# Nanobody edits against a DUF1857 family protein

The starting design is a 126-residue nanobody (VHH) that uses all three CDR loops to meet its target, a DUF1857 family protein from Pseudomonadota. The target sequence may be only one domain of the protein.

Target: MKKRTAIPVNPEGEPRLTRAQAWKGLELKARDACLFLVPGLCTRCEVVEESATHLVREATIRGYDLREIVTLEPESKVAFFQAAGPRKGVTVNELFEDEEGALQLCFYSMPCAT

Starting nanobody: EVQLLESGGGLVQAGDSLRLSCAASGRSLSNYNTGWFRQAPGKEREFVAAINALSGSTYYADSVKGRFTISRDNAKNTVYLQMNSLKPEDTAIYYCAARPPLFGFSLRDEDGYTYWGQGTQVTVSS

The predicted pose of the binder on its target:
């Protein structure tokens, strides 16, 4: 499950985001899928339950109603599980620093344990 | 969704200043990276300036550094481009654009921008 597909958070020649600033972007993604999807693809996304370590959101994407449990590890990773919807497994967005100390964002999936 | 409308273009003389406005509706721009691009006749569209939504930092093409300033007024849901010391080579249609935060690698890459205005013409005569 180690990350193979990673993108730089701070491409060369642009103002640099700190880890905290990049995390703010992942928090926005956790709360509002519509912000990050192609225009018109997502028509609703709202947080319906929240605690210190997770949130539950309901969304309508391509006309399908989805329910997702989103687990947050501050400044590290966000994990998405569709409790109701067509996708299997867990999708993770993870911040890490590479060997040169450059901040990276990795996307990967894990099968459900059961 | 987000709808963007540019205004403030026109005909000016070299050395003049103009301020372009990009008013947004539908959703707040406060969480979007926003920028300005321009296209002169017969040329490819090129990056001018951008604001990173997460940091508030600004970024400029080398050709406009020191002359142009991008800014945002969240209360008016509007992005501005202040253009000083205008030159004939600044003549172009200027487009406002917006993209998701933390998404896409470079603010200068137009392919990452999901919302675009229709453009406003700026013409600088000598």
């Amino acid at each position: 499950m180690k990350k193979r597909t990673a993108i730089p958070v701070n491409p060369e020649g642009e103002p640099r985001l700190t880890r905290a600033q990049a995390w703010k972007g992942l928090e926005l993604k956790a709360r509002d899928a519509c912000l990050f999807l192609v225009p018109g693809l997502c028509t609703r996304c709202e947080v319906v339950e929240e605690s210190a370590t997770h949130l539950v959101r309901e969304a309508t994407i391509r006309g399908y109603d989805l329910r997702e449990i989103v687990t947050l590890e501050p400044e590290s990773k966000v994990a998405f599980f569709q409790a109701a919807g067509p996708r299997k497994g867990v999708t993770v967005n993870e911040l890490f620093e590479d060997e040169e100390g450059a901040l990276q964002l990795c996307f990967y999936s894990m099968p459900c344990a059961t | 969704e987000v709808q963007l409308l540019e205004s403030g273009g026109g005909l000016v003389q070299a050395g003049d200043s103009l301020r372009l406005s990009c008013a947004a509706s539908g959703r707040s721009l406060s969480n979007y990276n926003t920028g300005w691009f321009r296209q002169a006749p017969g040329k490819e569209r090129e990056f001018v300036a951008a604001i990173n939504a997460l940091s508030g930092s600004t970024y400029y093409a080398d050709s406009v550094k020191g002359r142009f300033t991008i800014s945002r007024d969240n209360a008016k849901n509007t992005v501005y481009l202040q253009m000083n010391s205008l030159k004939p080579e600044d003549t172009a249609i200027y487009y406002c654009a917006a993209r998701p935060p933390l998404f896409g690698f470079s603010l200068r890459d137009e392919d990452g921008y999901t919302y675009w205005g229709q453009g406003t013409q700026v013409t600088v005569s000598s």

Residues are numbered sequentially along each chain, not by an antibody scheme. All structures and outcomes here come from computation, and none has been measured in an experiment.

In CDR1, the binder's R27 forms a salt bridge with target D32, N31 lies against target L28 and L35, and Y32 also meets L35. In CDR2, binder L54 rests on target L17, Q21, K24 and G25, while S57 and Y59 cover the target loop from G13 to P15. CDR3 spans the site: P100 and P101 sit at target F36, L102 reaches target G25, L26 and L105, S106 and L107 hydrogen-bond to target E14, and T114 and Y115 touch target P39.

Each trial edits the running best, initially this design, and is compared with it.

## Trial 1: S55Q

Binder S55, in CDR2, only grazes target L17 and Q21. Lengthening it to glutamine gives a predicted loss, and the starting design stays.

Q55 touches target L17 and hydrogen-bonds to Q21 and the backbone of R16, while binder T114 loses target P39. The new bonds may not repay the cost of ordering a flexible side chain and stripping away its water.

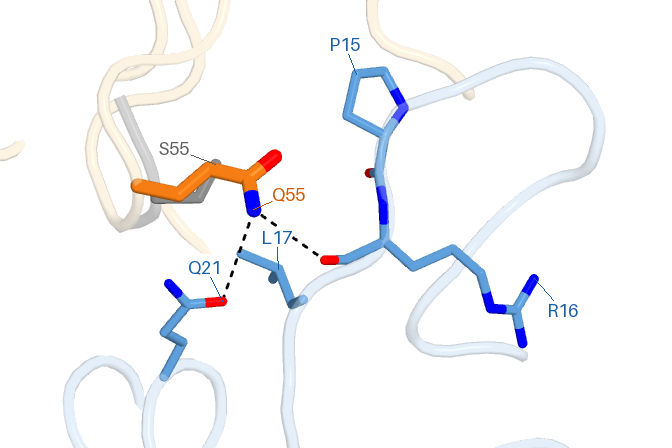
S55Q beside target P15, R16, L17 and Q21, with the old side chain in gray, the new one in orange and the target's residues in blue. Each close-up shows one of several predicted models, with close polar atoms joined by dashes; a bond that most other predictions lack is treated as absent in the text.

## Trial 2: P100I and Y115L

Two CDR3 residues become aliphatic: P100, which lies against target F36, and Y115, which lies against target P39. Predicted affinity is much lower, and neither edit is kept.

The complex cannot be modelled with confidence, so there are no new contacts to read. The proline may shape the loop and the tyrosine may support its base, but their effects cannot be separated.

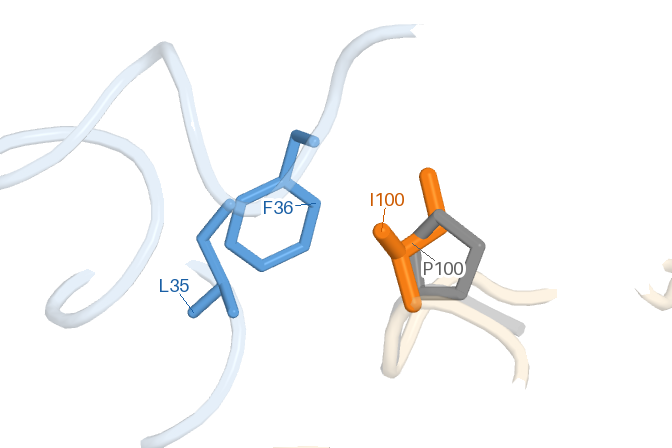
P100I with target L35 and F36.

## Trial 3: S106R

In CDR3, binder S106 hydrogen-bonds to target E14. Arginine here is predicted to be helpful, and this design becomes the running best.

R106 gives up the serine's bond but lies against target P11 and E14, and binder R108 gains a backbone hydrogen bond to E14. No salt bridge appears, so the benefit probably comes from wider coverage of the target loop and better backbone placement.

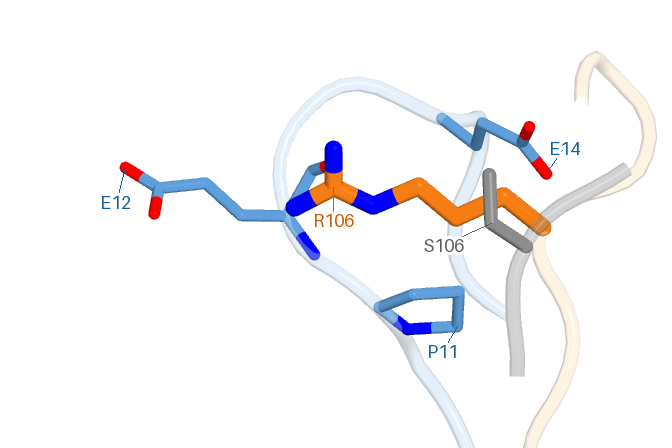
S106R with target P11, E12 and E14.

## Trial 4: L107F

The next binder residue, L107, touches target E14 and bonds to it through the backbone. Phenylalanine brings a large predicted loss and is dropped.

F107 keeps both interactions, but binder R108 loses its backbone bond to E14. The ring may nudge the loop out of place, although the contacts hardly account for so large an effect.

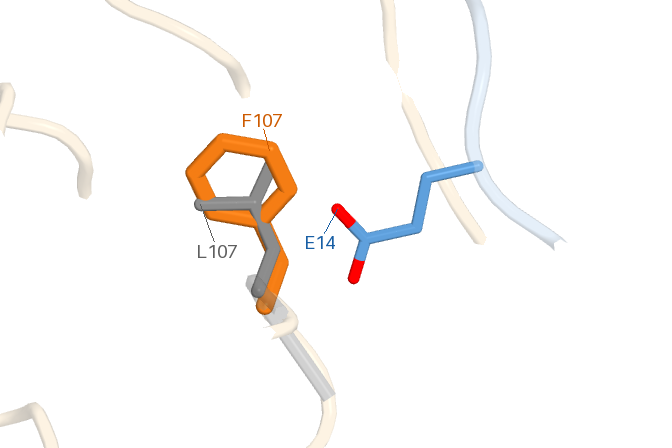
L107F next to target E14.

## Trial 5: R106S and R108P

Binder R106, lying against target P11 and E14, returns to serine, and R108, which has a backbone bond to E14, becomes proline. The pair is predicted to be very harmful, so the running best is unchanged.

S106 regains its hydrogen bond, but P108 only brushes E14. Binder Y59 and L107 lose contact with E14, and Y59 also loses its bond to target G13. Undoing the earlier gain probably explains part of this, and proline, which has no backbone NH to donate, may add to it.

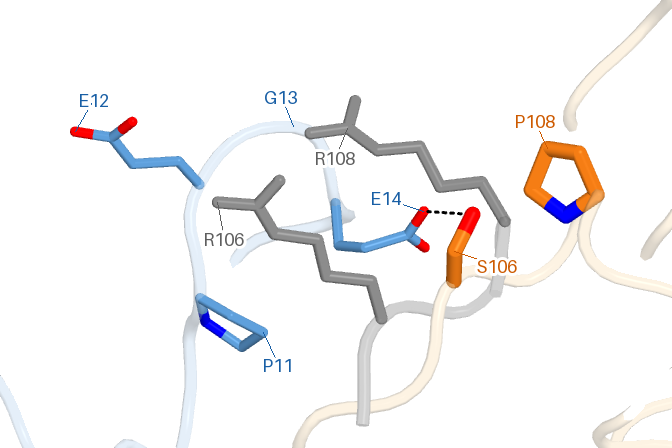
R106S and R108P with target P11, E12, G13 and E14.

## Trial 6: Y113L

Binder Y113, late in CDR3, has no steady contact with the target. With leucine in its place, predicted affinity is higher, and the edit joins S106R in the running best.

L113 settles against target L37 and V38, and the pose shifts. Binder L102 gains target A22 and G25, Y59 moves its hydrogen bond from target G13 to E14, and F103 leaves target V9 and L17. A compact aliphatic side chain seems to suit this hydrophobic patch better than a long aromatic one, though the shift may contribute too.

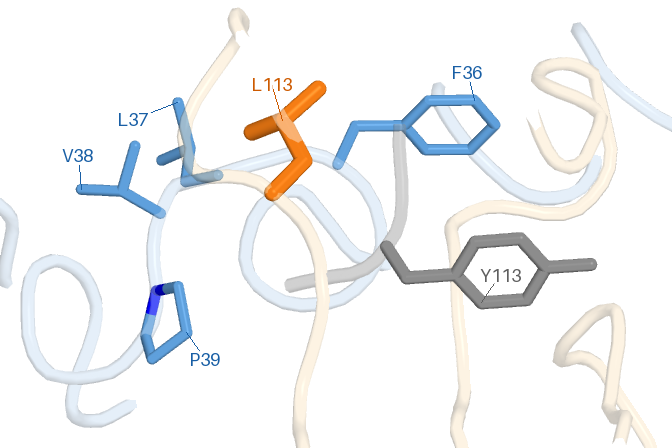
Y113L with target F36, L37, V38 and P39, the old binder laid onto the new pose.

## Trial 7: L113G

Glycine removes the binder's L113 side chain from target L37 and V38. The result is a predicted loss, and leucine stays.

G113 scarcely reaches V38, and the binder's framework residue E1 loses a hydrogen bond to the backbone of target G40. This suggests that leucine supplies useful contact of its own, beyond relieving the loop of a tyrosine.

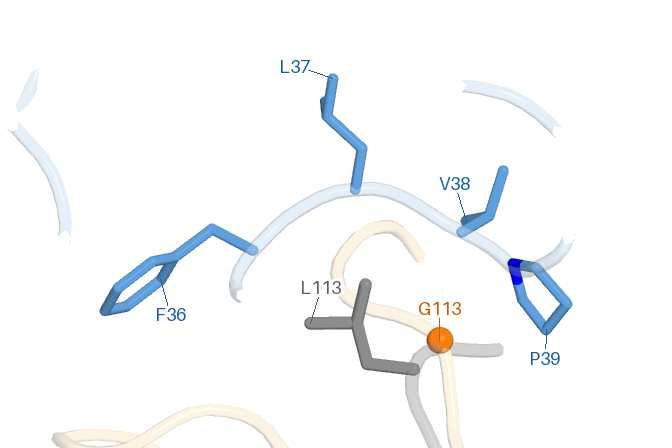
L113G with target F36, L37, V38 and P39.

## Trial 8: L54F

Binder L54, in CDR2, rests on target L17 and on K24 and G25 in a helix. Enlarging it to phenylalanine is predicted to be very harmful, and the edit is discarded.

F54 retains L17 and G25 but trades K24 for L28. Both side chains are hydrophobic, so shape is the likely problem: a rigid ring may sit poorly where a branched leucine fits.

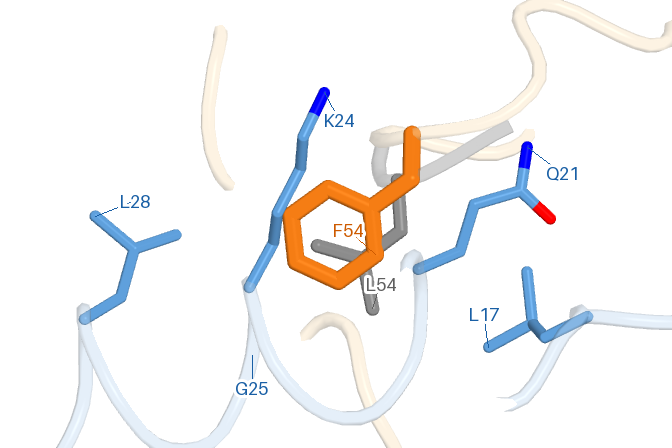
L54F among target L17, Q21, K24, G25 and L28.

## Trial 9: R27N

Binder R27, in CDR1, forms the salt bridge with target D32. Asparagine is predicted to be harmless but brings no gain, so arginine remains.

N27 makes only glancing contact with target D32 and L35. The bridge apparently adds little, as is common for charge pairs exposed to water.

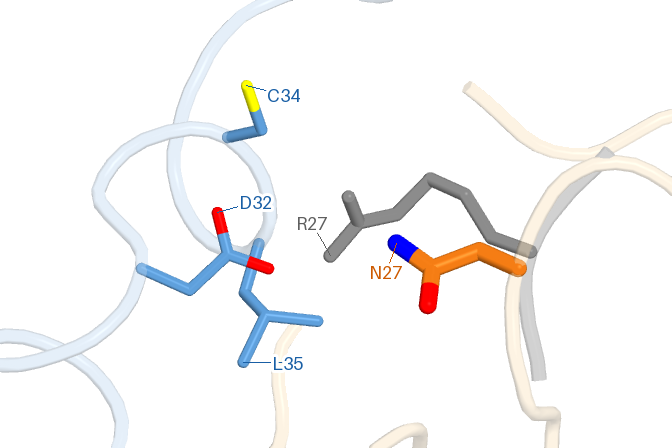
R27N near target D32, C34 and L35.

## Trial 10: L113T

Binder L113, against target L37 and V38, becomes the smaller, more polar threonine. Predicted affinity is about the same, and the running best keeps leucine.

T113 holds on to V38 but not L37. Taken with the tyrosine and glycine results, this suggests that a modest branched side chain reaching V38 is enough.

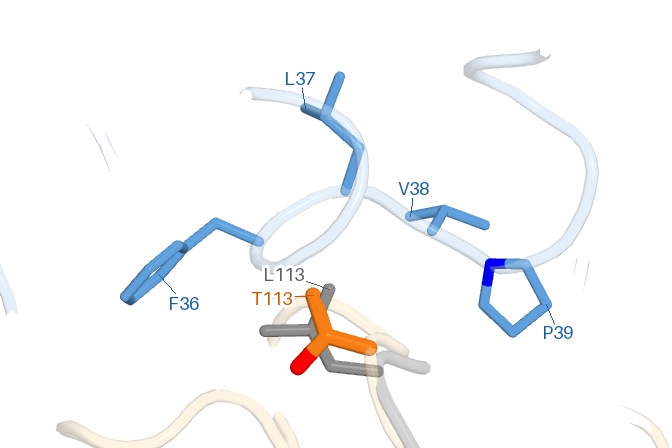
L113T with target F36, L37, V38 and P39.

## Trial 11: Y59A

In CDR2, binder Y59 hydrogen-bonds to target E14 and lies against E14 and P15. Cutting it back to alanine leaves predicted affinity lower, so tyrosine stays.

A59 touches only P15, which binder N52 now meets as well. That apparently cannot replace a ring that covers the target loop while its hydroxyl bonds to the glutamate.

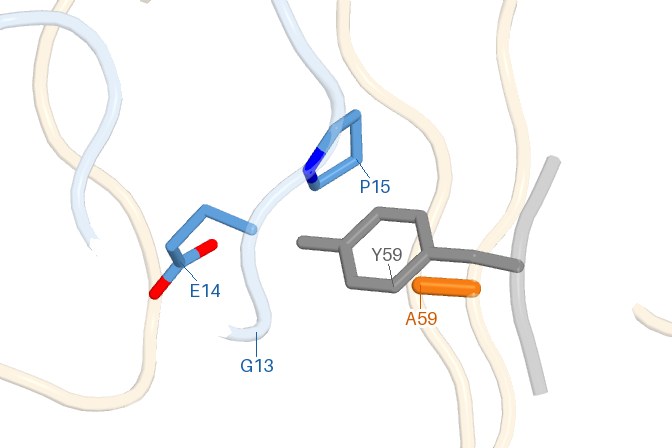
Y59A with target G13, E14 and P15.

## Trial 12: F105G and L113G

Glycine replaces both binder F105, which has a backbone bond to target E14, and L113, which contacts target L37 and V38. Together they give a large predicted loss and are not carried forward.

G105 keeps the backbone bond, while G113 just skims V38. The pose shifts: binder F103 gains target L105, but S57 loses target P15 and Y59 loses E14. L113G alone cost less, so F105G probably adds harm, perhaps because the ring helps CDR3 hold its shape.

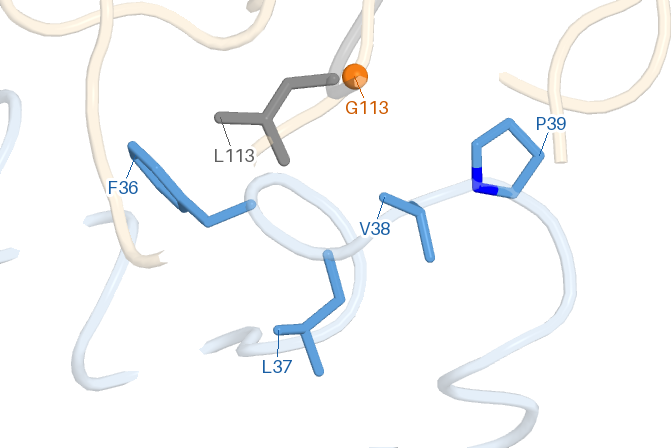
L113G, one edit of the pair, with target F36, L37, V38 and P39.

## Trial 13: P100W

Binder P100, against target F36, is replaced by the far bulkier tryptophan. This is predicted to be harmful, and proline is retained.

W100 spreads over target G25, L26, K29, L35, F36, L105 and F107 and bonds to the G25 backbone. Binder Y115 gains a bond to the backbone of target C34. However, binder N31 loses L35, and P101 and L102 lose F36. The tryptophan seems to win its contacts by displacing its neighbours, and the loop may also miss proline's rigidity.

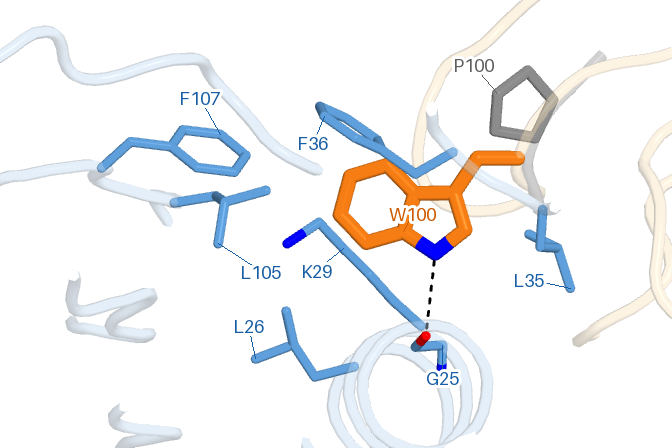
P100W among target G25, L26, K29, L35, F36, L105 and F107.

## Trial 14: R27I

Isoleucine replaces binder R27, the salt-bridge partner of target D32. Predicted affinity is far lower, and the running best stands.

The nanobody takes a different pose, with I27 against target E14 and P15. Since asparagine gave up the bridge at no apparent cost, its loss is an unlikely explanation. A hydrophobic, beta-branched residue may instead alter CDR1 or favor a poorer docking arrangement.

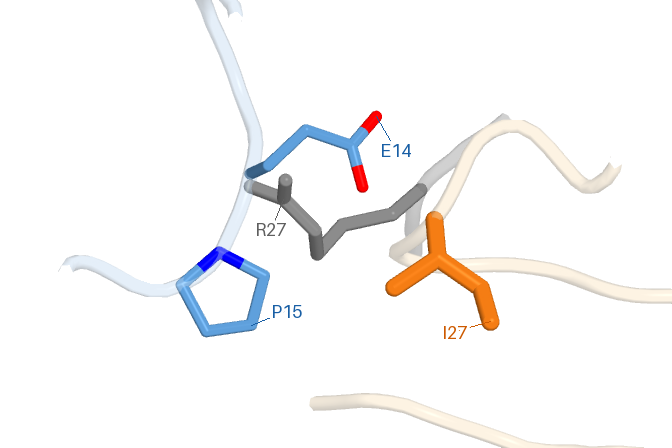
R27I with target E14 and P15, the old binder laid onto the new pose.

## Trial 15: N31Q

Binder N31, in CDR1, touches target L28 and L35. Extending it to glutamine gives neither a predicted gain nor a loss, so asparagine stays.

Q31 keeps L35 and lets go of L28, which suggests that this contact with L28 matters little.

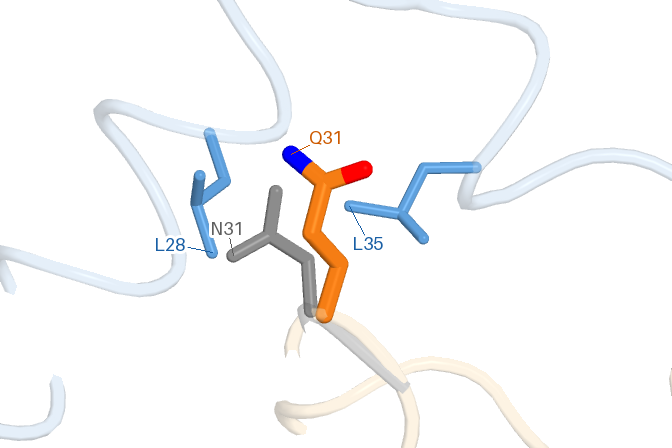
N31Q with target L28 and L35.

## Trial 16: S57T and G104A

Each edit adds a methyl group to the binder, one at S57 in CDR2, against target P15, and one at G104 in CDR3, which only skims target E14. The pair yields a predicted gain, and both enter the running best.

T57 stays on P15, A104 now rests against E14, and binder R106 gains a hydrogen bond to the backbone of target G13. The small additions may tighten the fit around this target loop, and alanine may stiffen CDR3, but neither edit can be credited alone.

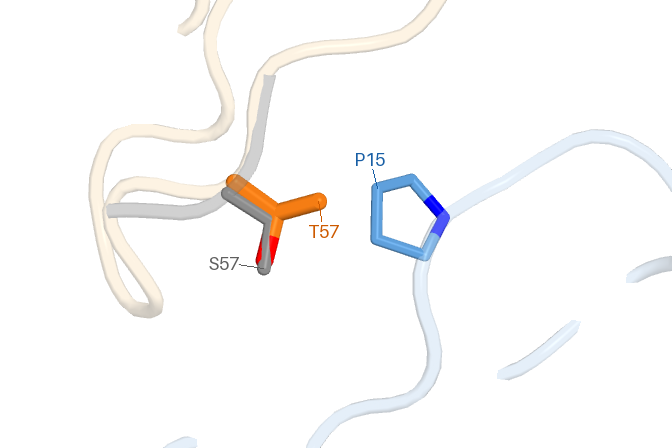
S57T, one edit of the pair, beside target P15.

## Trial 17: A104D and T114G

Binder A104, against target E14, becomes aspartate, while T114, in slight contact with target P39, becomes glycine. The combination is predicted to be very harmful and is set aside.

D104 leaves E14 and only grazes target P11, while G114 stays marginally in touch with P39. Repulsion between the aspartate and E14 is plausible, but glycine may also loosen CDR3.

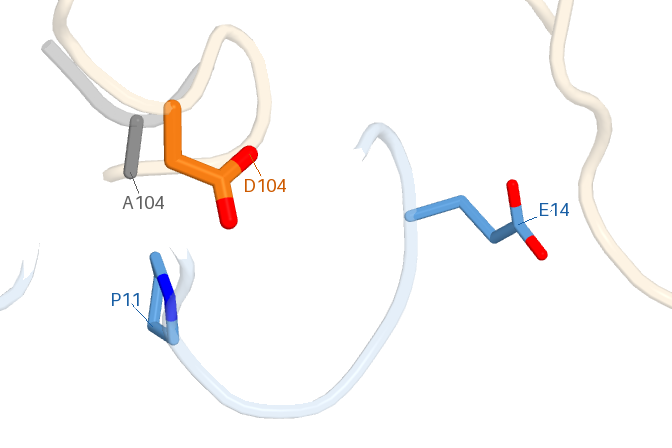
A104D, one edit of the pair, with target P11 and E14.

## Trial 18: Y59R and A104R

Arginine replaces binder Y59, which bonds to target E14 and covers E14 and P15, and binder A104, which also touches E14. Predicted affinity is lower, and neither edit is adopted.

Both arginines form salt bridges with E14, and R59 still covers E14 and P15. R104 also contacts target P11 and L17 and hydrogen-bonds to N10 and the backbones of V9 and P15, while binder L102 gains target L105. But binder F105 loses its backbone bond to E14, and R106 loses both its bond and its contact with target G13. The new charges may crowd out a better arrangement, though either edit could be responsible.

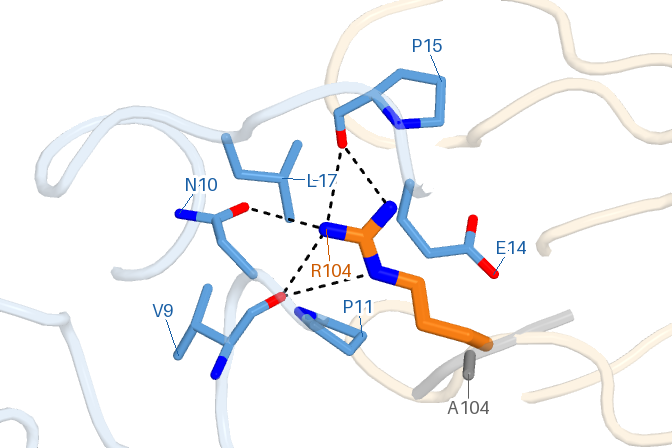
A104R, one edit of the pair, with target V9, N10, P11, E14, P15 and L17.

## The best design

The best design is the one from trial 16, carrying S57T, G104A, S106R and Y113L. Its predicted affinity is much higher than that of the start, and its interface is modelled with confidence.

Final nanobody: EVQLLESGGGLVQAGDSLRLSCAASGRSLSNYNTGWFRQAPGKEREFVAAINALSGTTYYADSVKGRFTISRDNAKNTVYLQMNSLKPEDTAIYYCAARPPLFAFRLRDEDGLTYWGQGTQVTVSS

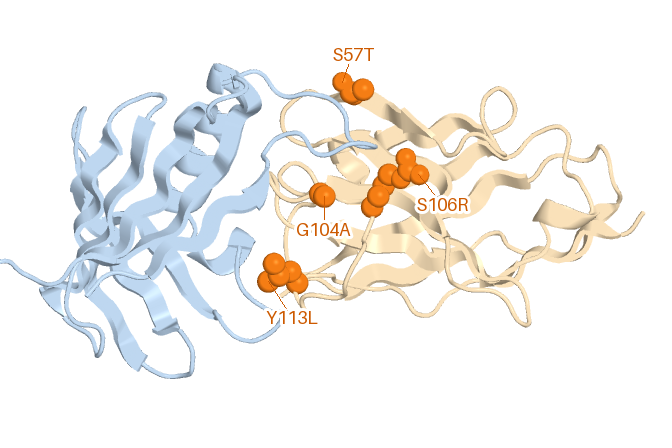
The whole final complex, with the target in pale blue, the binder in pale orange and the side chains that differ from the start as orange spheres.

## What this target wants

The predictions favor a close fit around the target loop from G13 to P15, centred on E14. On the binder, that means tyrosine at 59, arginine at 106, leucine rather than phenylalanine at 107, and the small T57 and A104, which were tested only together. The backbone bonds from F105 and R106 to E14 appear worth preserving. Designs that brought aspartate to 104, arginines to 59 and 104, glycine to 105 or proline to 108 all showed predicted losses, though each came from paired edits.

On the target's hydrophobic surfaces, the predictions favor moderate size. Binder position 54 prefers leucine against target L17, K24 and G25, and position 113 does well with leucine or threonine against target V38. Binder P100, P101 and L102 cover target F36, with F103 against target I7 and F107 and Y115 against target P39, although of these only P100 was edited alone. Binder CDR1 tolerates the polar swaps tried at 27 and 31, but not isoleucine at 27.

Above all, the predictions argue against adding bulk simply to make more contacts. Q55, W100 and R104 each reached more of the target, yet each belonged to a design with lower predicted affinity.